# Mutating a minibinder against an MPN domain-containing protein

The target was an MPN domain-containing protein from Alphaproteobacteria.

Target sequence: MIQHDPKEISERGASGFSETEIATLDAARTILRRHARSTVALQSWAMLTDYLALNAVHERVEVFRVLLLDRKNRLIRDRVMTRGSIDHVPVYVSEVLRSALVLDASALILCHNHPSGDPQPSQTDIDLTRKIVEACKVMEIVVHDHIIVGFGREKNAFSMRAAGMMSD

Starting binder sequence: SEAEAFKADLEALLGMVQAIIANLSKDDSKLARQKKALFEAAEHHIIKMIQGLEAGEKGQAKVAYHAHKLLDVLDELEELRRATQ

Backbone model:
């Protein structure tokens, strides 16, 4: 019989999560996976912009995010890539690609907000978008759009695809 | 319907989460406070998803948003779990 130190037992205790807590985490993931179709918000411009506005309403800085999509354009994951002005805090194209490859995404939608409320893209936004499109093209990943969201008003969003800015 | 099935699943999950929060409220340890904060965030997102489903088509963006926020909370809980092993 291995003799134990009482201090070691108090410091190492159980895993810190009960069986009920672990089962609840597993149930939550199972439920979300079972109903994945109902978690898609990309069926229309109105639904997409409503979804993106929910993210932007609480952000006081620029947040660049990537919506990772499967072959049926269902949302797999919404990933924040950077926080802070894209002019000063770089978005690494390699991290966008890594996220897409790890999650087996077939397509992306790029998004960020402008805390100013003006959704017009900067030249930096345009340049970054084109770099991501080029890199994703090599990997057979489609970049559907880059959406820039202002705040405070319905439909305060700019589509770079609609403006012809996704490629040269 | 698919929306009714999803709502029923979320209501069951909500009950499980609320029971965990109540139990964690009895424990003043740092770990219990960390877990409680994350399960309360999960509770919030589950409630918002249920509300979104009740709103029908108008609530679809809300359901999707809070589903993905819930995934983030689950990831944080899993990270916390790994840190305690």
């Amino acid at each position: 019989m291995i003799q134990h130190d009482p201090k070691e037992i108090s410091e190492r205790g159980a895993s810190g999560f009960s069986e009920t807590e672990i089962a609840t985490l597993d149930a939550a993931r199972t439920i979300l996976r079972r109903h994945a179709r109902s978690t898609v918000a990309l069926q229309s411009w109105a639904m997409l912009t409503d979804y993106l506005a929910l993210n932007a309403v609480h952000e006081r800085v620029e947040v660049f995010r990537v919506l990772l999509l499967d072959r049926k354009n269902r949302l797999i994951r919404d990933r924040v890539m950077t926080r802070g002005s894209i002019d000063h805090v770089p978005v690494y194209v390699s991290e966008v690609l890594r996220s897409a490859l790890v999650l087996d995404a077939s397509a992306l939608i790029l998004c960020h907000n402008h805390p100013s409320g003006d959704p017009q893209p900067s030249q930096t936004d345009i340049d970054l978008t084109r770099k991501i499109v080029e890199a994703c093209k090599v990997m057979e990943i489609v970049v559907h759009d880059h959406i820039i969201v202002g705040f405070g008003r319905e439909k305060n969003a700019f589509s770079m695809r609609a403006a012809g800015m996704m490629s040269d | 319907s698919e929306a009714e099935a999803f709502k029923a699943d979320l209501e069951a999950l909500l009950g499980m989460v609320q029971a965990i929060i109540a139990n964690l409220s009895k424990d003043d340890s740092k770990l219990a406070r960390q877990k409680k904060a994350l399960f309360e965030a999960a509770e919030h997102h589950i409630i918002k998803m249920i509300q979104g489903l009740e709103a029908g088509e108008k609530g679809q963006a809300k359901v999707a948003y809070h589903a993905h926020k819930l995934l983030d909370v689950l990831d944080e809980l899993e990270e916390l779990r790994r840190a305690t092993q």

All structures, and all verdicts on whether binding rose, fell or held steady, were computed rather than measured.

Step 1. A61L/L71E changed the binder's third helix, where A61 touched target D50 and Y51, and L71 lay against target L32 and R77. When the pair was introduced, the predicted complex was about as tight as before, so the starting sequence remained the working design. L61 met target V40 instead, while E71 kept both neighbors and added a salt bridge to target R29. The mutations may each have been neutral, or may have offset each other.

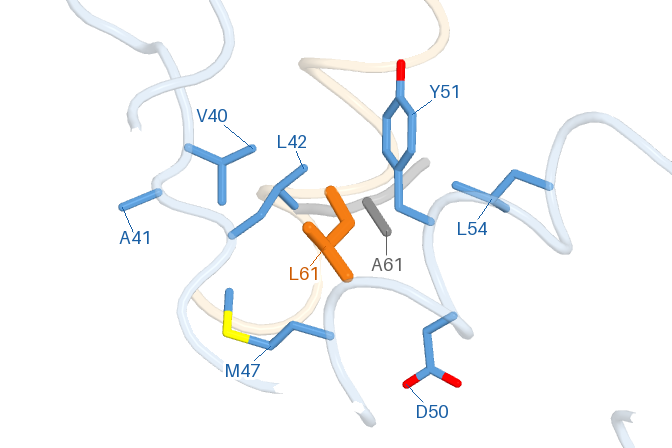
A61L near target V40, D50 and Y51, with the old side chain in gray, the new one in orange and target residues in blue. Throughout, dashed lines are the polar contacts of just the one model drawn; the text counts only contacts that most of the models share.

Step 2. L80I altered a third-helix leucine that rested against target F17. Now, when it came to L80I, predicted binding stayed about where it was, and leucine was retained. Isoleucine touched the same ring, suggesting that this hydrophobic contact did not depend on where the side chain branched.

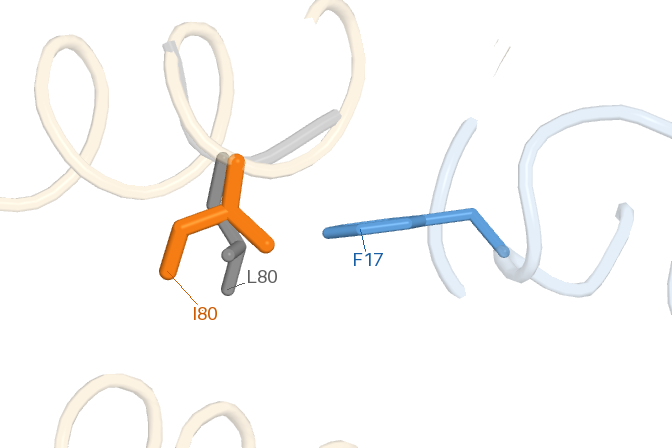
L80I beside target F17.

Step 3. E2R/R81V changed both ends of the binder: E2 hydrogen-bonded to target H35, and R81 leaned on target F17 and I22. All told, the variant was predicted to bind much the same, and it was set aside. R2 sat near the like charge of target R37, V81 kept both hydrophobic partners, and binder E78 gained a salt bridge to target R29. Any separate gains and costs could not be untangled.

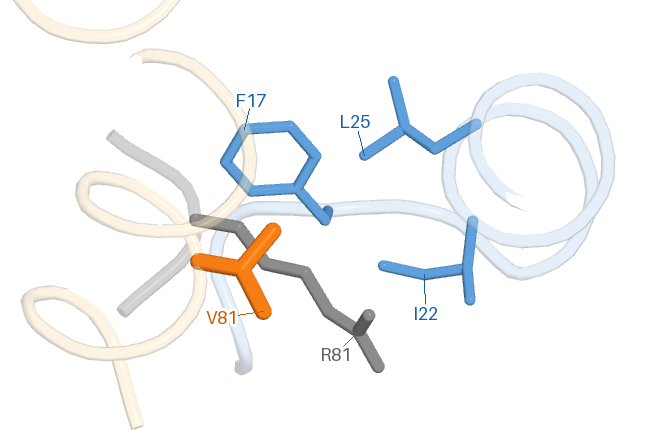
R81V with target F17, I22 and L25.

Step 4. D9E lengthened a first-helix side chain that touched target I31, formed a salt bridge with R34 and hydrogen-bonded to H35. For this binder, D9E was predicted to be binding-neutral, and D9 stayed. Glutamate made the same interactions, so the site apparently had room for its extra carbon but no use for it.

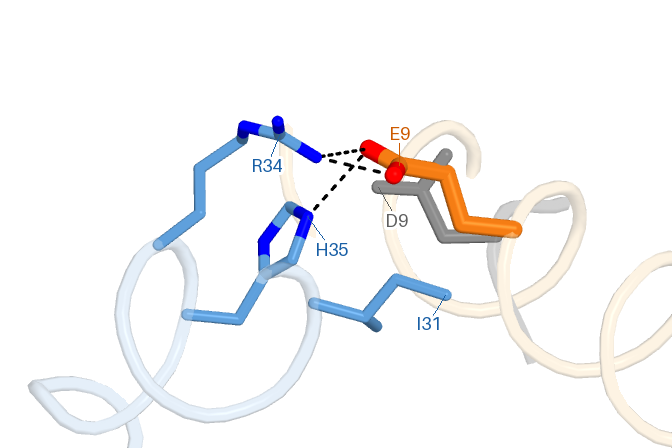
D9E among target I31, R34 and H35.

Step 5. K69R replaced a third-helix lysine that sat close to another positive charge, target R65. When K69R was introduced, the modelled complex was tighter, and the mutation entered the working design. Arginine was still near target R65 but also formed a salt bridge with target D78. Its longer reach and broad charged tip probably gave it access to a partner that lysine had missed.

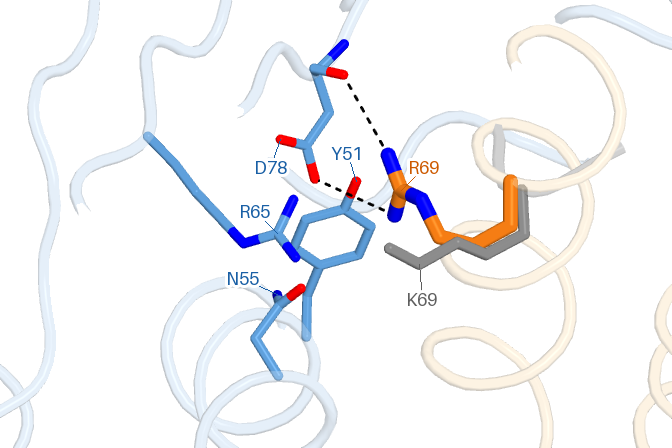
K69R with target Y51, N55, R65 and D78.

Step 6. Y65T put a small polar residue in place of a third-helix tyrosine that spread across target Y51, L54 and N55. With Y65T, predicted binding got worse, and tyrosine stayed. Threonine touched and hydrogen-bonded to N55 but reached neither Y51 nor L54, and binder A64 lost contact with target T39. The new hydrogen bond likely could not repay the loss of surface buried by the ring.

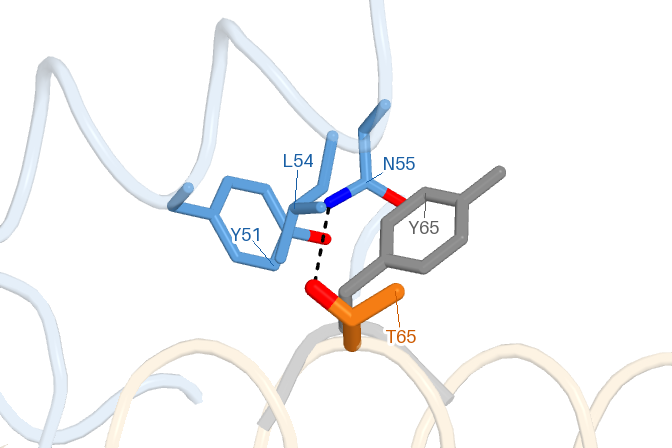
Y65T beside target Y51, L54 and N55.

Step 7. F6I replaced a first-helix ring that contacted target I31, H35, S38 and T39. All told, the F6I variant was predicted to bind more strongly, and it became the working design. I6 touched only H35, while binder L10 now reached target I31 and binder V63 reached H35. Binder D9 lost its hydrogen bond to H35, and binder A64 and A67 parted from target T39. The smaller side chain may have let the helices settle more comfortably, though the contacts alone did not explain the gain.

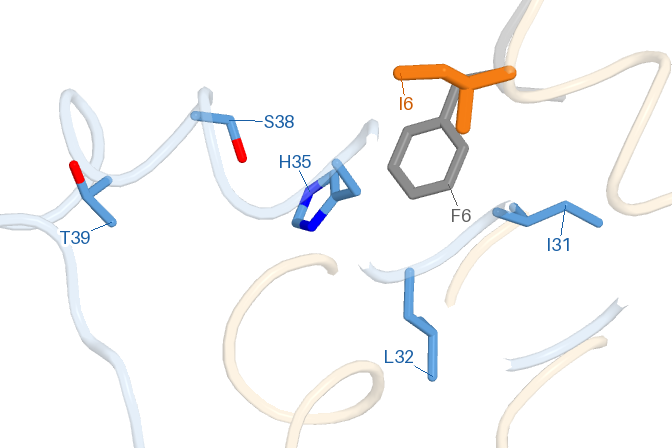
F6I near target I31, H35, S38 and T39.

Step 8. R81I made a hydrophobic substitution at the binder arginine lying against target F17 and I22. For this binder, R81I was computed to be roughly neutral for binding and was not kept. Isoleucine held only F17. Nearby, target R29 gained a salt bridge with binder E78 and lost a hydrogen bond to the backbone of binder L74, perhaps an even trade.

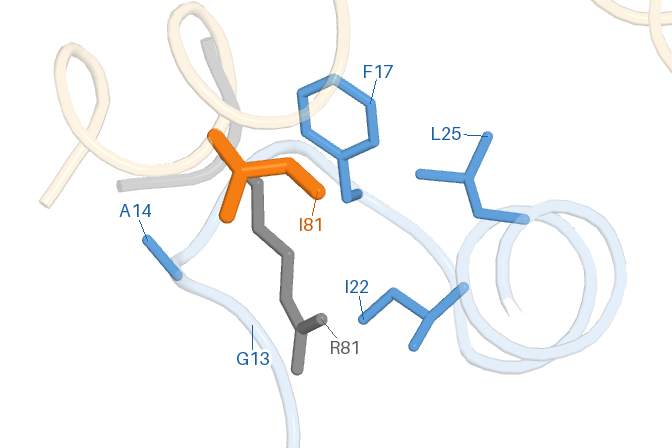
R81I with target F17, I22 and L25.

Step 9. L80H placed a polar ring where the binder's leucine met target F17. When L80H was introduced, predicted affinity was essentially no different, and the working design kept leucine. Histidine also lay against F17, adding to the impression that this position was undemanding.

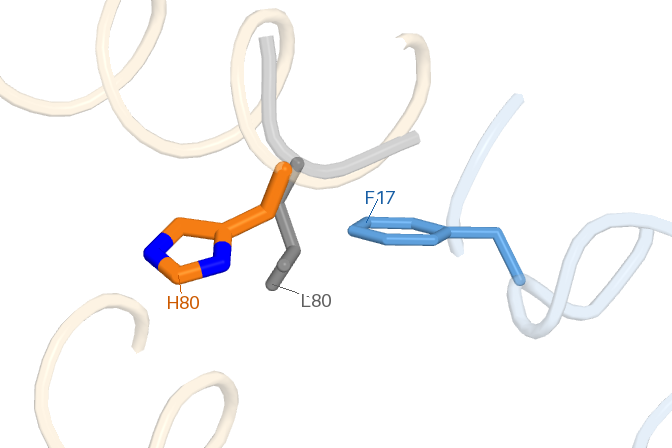
L80H next to target F17.

Step 10. A67D/L71Y changed the middle of the third helix, where A67 only grazed target L32 and H35, and L71 contacted target L32 and R77. When it came to this pair, predicted binding got far worse, and both mutations were discarded. D67 made only glancing contact, Y71 kept L32 but lost R77, and binder L10 and V63 separated from target I31 and H35. An unpaired charge beside a hydrophobic patch, an oversized ring, or both could have been responsible.

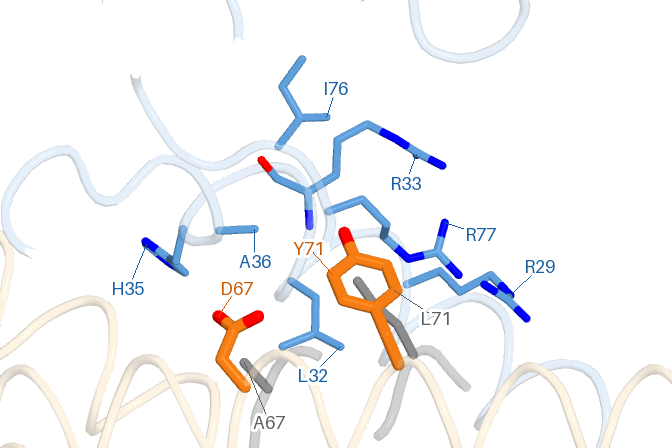
A67D/L71Y near target R29, L32, H35 and R77.

Step 11. E2Q removed the charge from binder E2, which in the working design now formed a salt bridge with target R34. All told, the E2Q variant was expected to bind about as well, and E2 stayed. Glutamine lost the bridge and merely brushed target S38. A charge pair so near the chain's end was probably exposed to water and worth little.

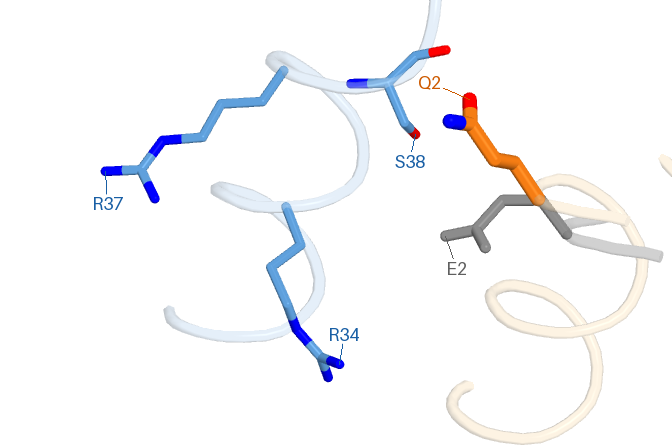
E2Q with target R34, R37 and S38.

Step 12. A61L/R81Y changed opposite ends of the third helix, where A61 touched target D50 and Y51, and R81 touched target F17 and I22. For this binder, the pair was predicted to help binding, and both mutations joined the working design. L61 and Y81 kept those partners. Binder H68 and R69 gained hydrogen bonds to the backbone of target D78, and binder D72 met target V80, while contacts from binder Q60, A64 and H68 to target M47, Y51 and L75, respectively, disappeared. The helix may have shifted toward the target strand, but neither mutation was tested alone, so neither could claim the credit.

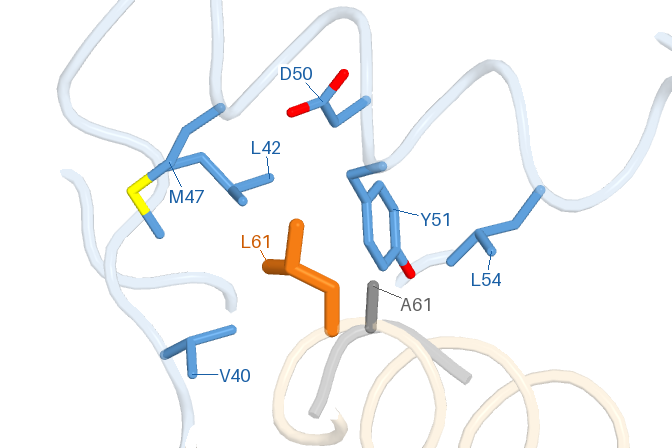
A61L near target M47, D50 and Y51.

Step 13. L77A trimmed a third-helix leucine that spanned target F17 and L25. When L77A was introduced, the modelled complex was about equally tight, and the mutation was not carried forward. Alanine kept L25 but lost F17. Binder K35, L80 and Y81 also covered that ring, which may have cushioned the loss.

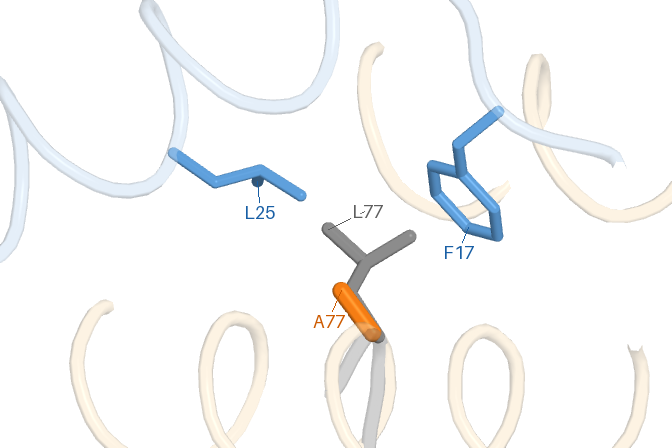
L77A with target F17 and L25.

Step 14. Y81H put a smaller ring at the binder position contacting target F17 and I22. As for the outcome, predicted binding stayed roughly where it was, and Y81 remained. Histidine kept both contacts, suggesting that tyrosine's size and hydroxyl were not essential.

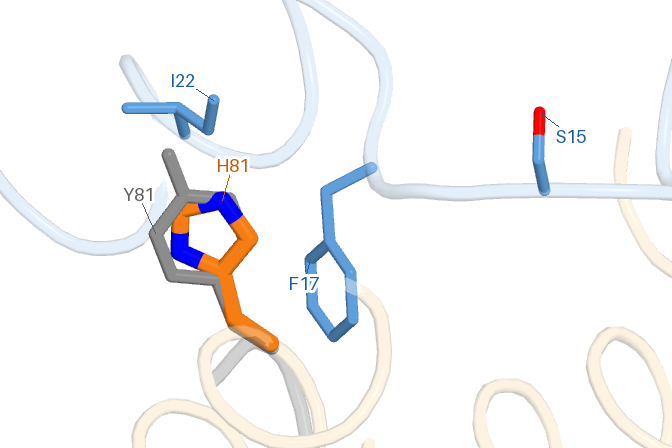
Y81H beside target S15, F17 and I22.

Step 15. L31M replaced a second-helix leucine that rested on target G16. All told, the L31M variant was predicted to bind little differently and was left out. Methionine only skimmed target S15, while binder A64 gained contact with target V40 and binder D72 lost contact with target V80. The contact with the G16 loop probably contributed little.

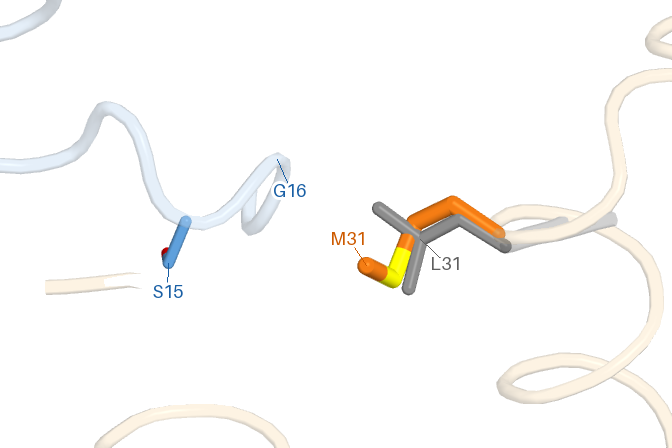
L31M near target S15 and G16.

The best design overall carried F6I/A61L/K69R/R81Y. It was predicted to bind far better than the starting sequence, and its interface was modelled with confidence.

Final binder sequence: SEAEAIKADLEALLGMVQAIIANLSKDDSKLARQKKALFEAAEHHIIKMIQGLEAGEKGQLKVAYHAHRLLDVLDELEELYRATQ

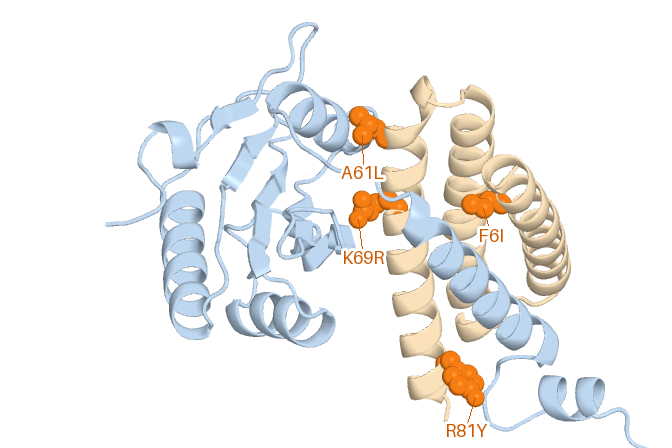
The whole final complex, with the target in pale blue, the binder in pale orange and side chains that differ from the start as orange spheres.

The predictions favored a binder that covered the target helix running from T20 to H35 with hydrophobic side chains. Binder L10, L13, M16, I20, F39, M49, L70, L71 and L74 supplied that surface. Salt bridges flanked it, linking binder D9 to target R34, binder K35 to target E21, and the binder's acidic D72, D75 and E78 to the patch formed by target R29 and R77. Most of these positions were never varied, so their importance was inferred from the modelled structure.

The clearest preferences on the binder were isoleucine over phenylalanine at 6, arginine over lysine at 69, within reach of target D78, and tyrosine over threonine at 65, against target Y51 and L54. Leucine at 61 and tyrosine at 81 were favored as a pair, with histidine about as good at 81. Binder positions 2, 9, 31, 77 and 80 tolerated the substitutions tried without a predicted gain. The changes to avoid were trading the ring at 65 for a small polar side chain and, above all, combining aspartate at 67 with tyrosine at 71 beside target L32.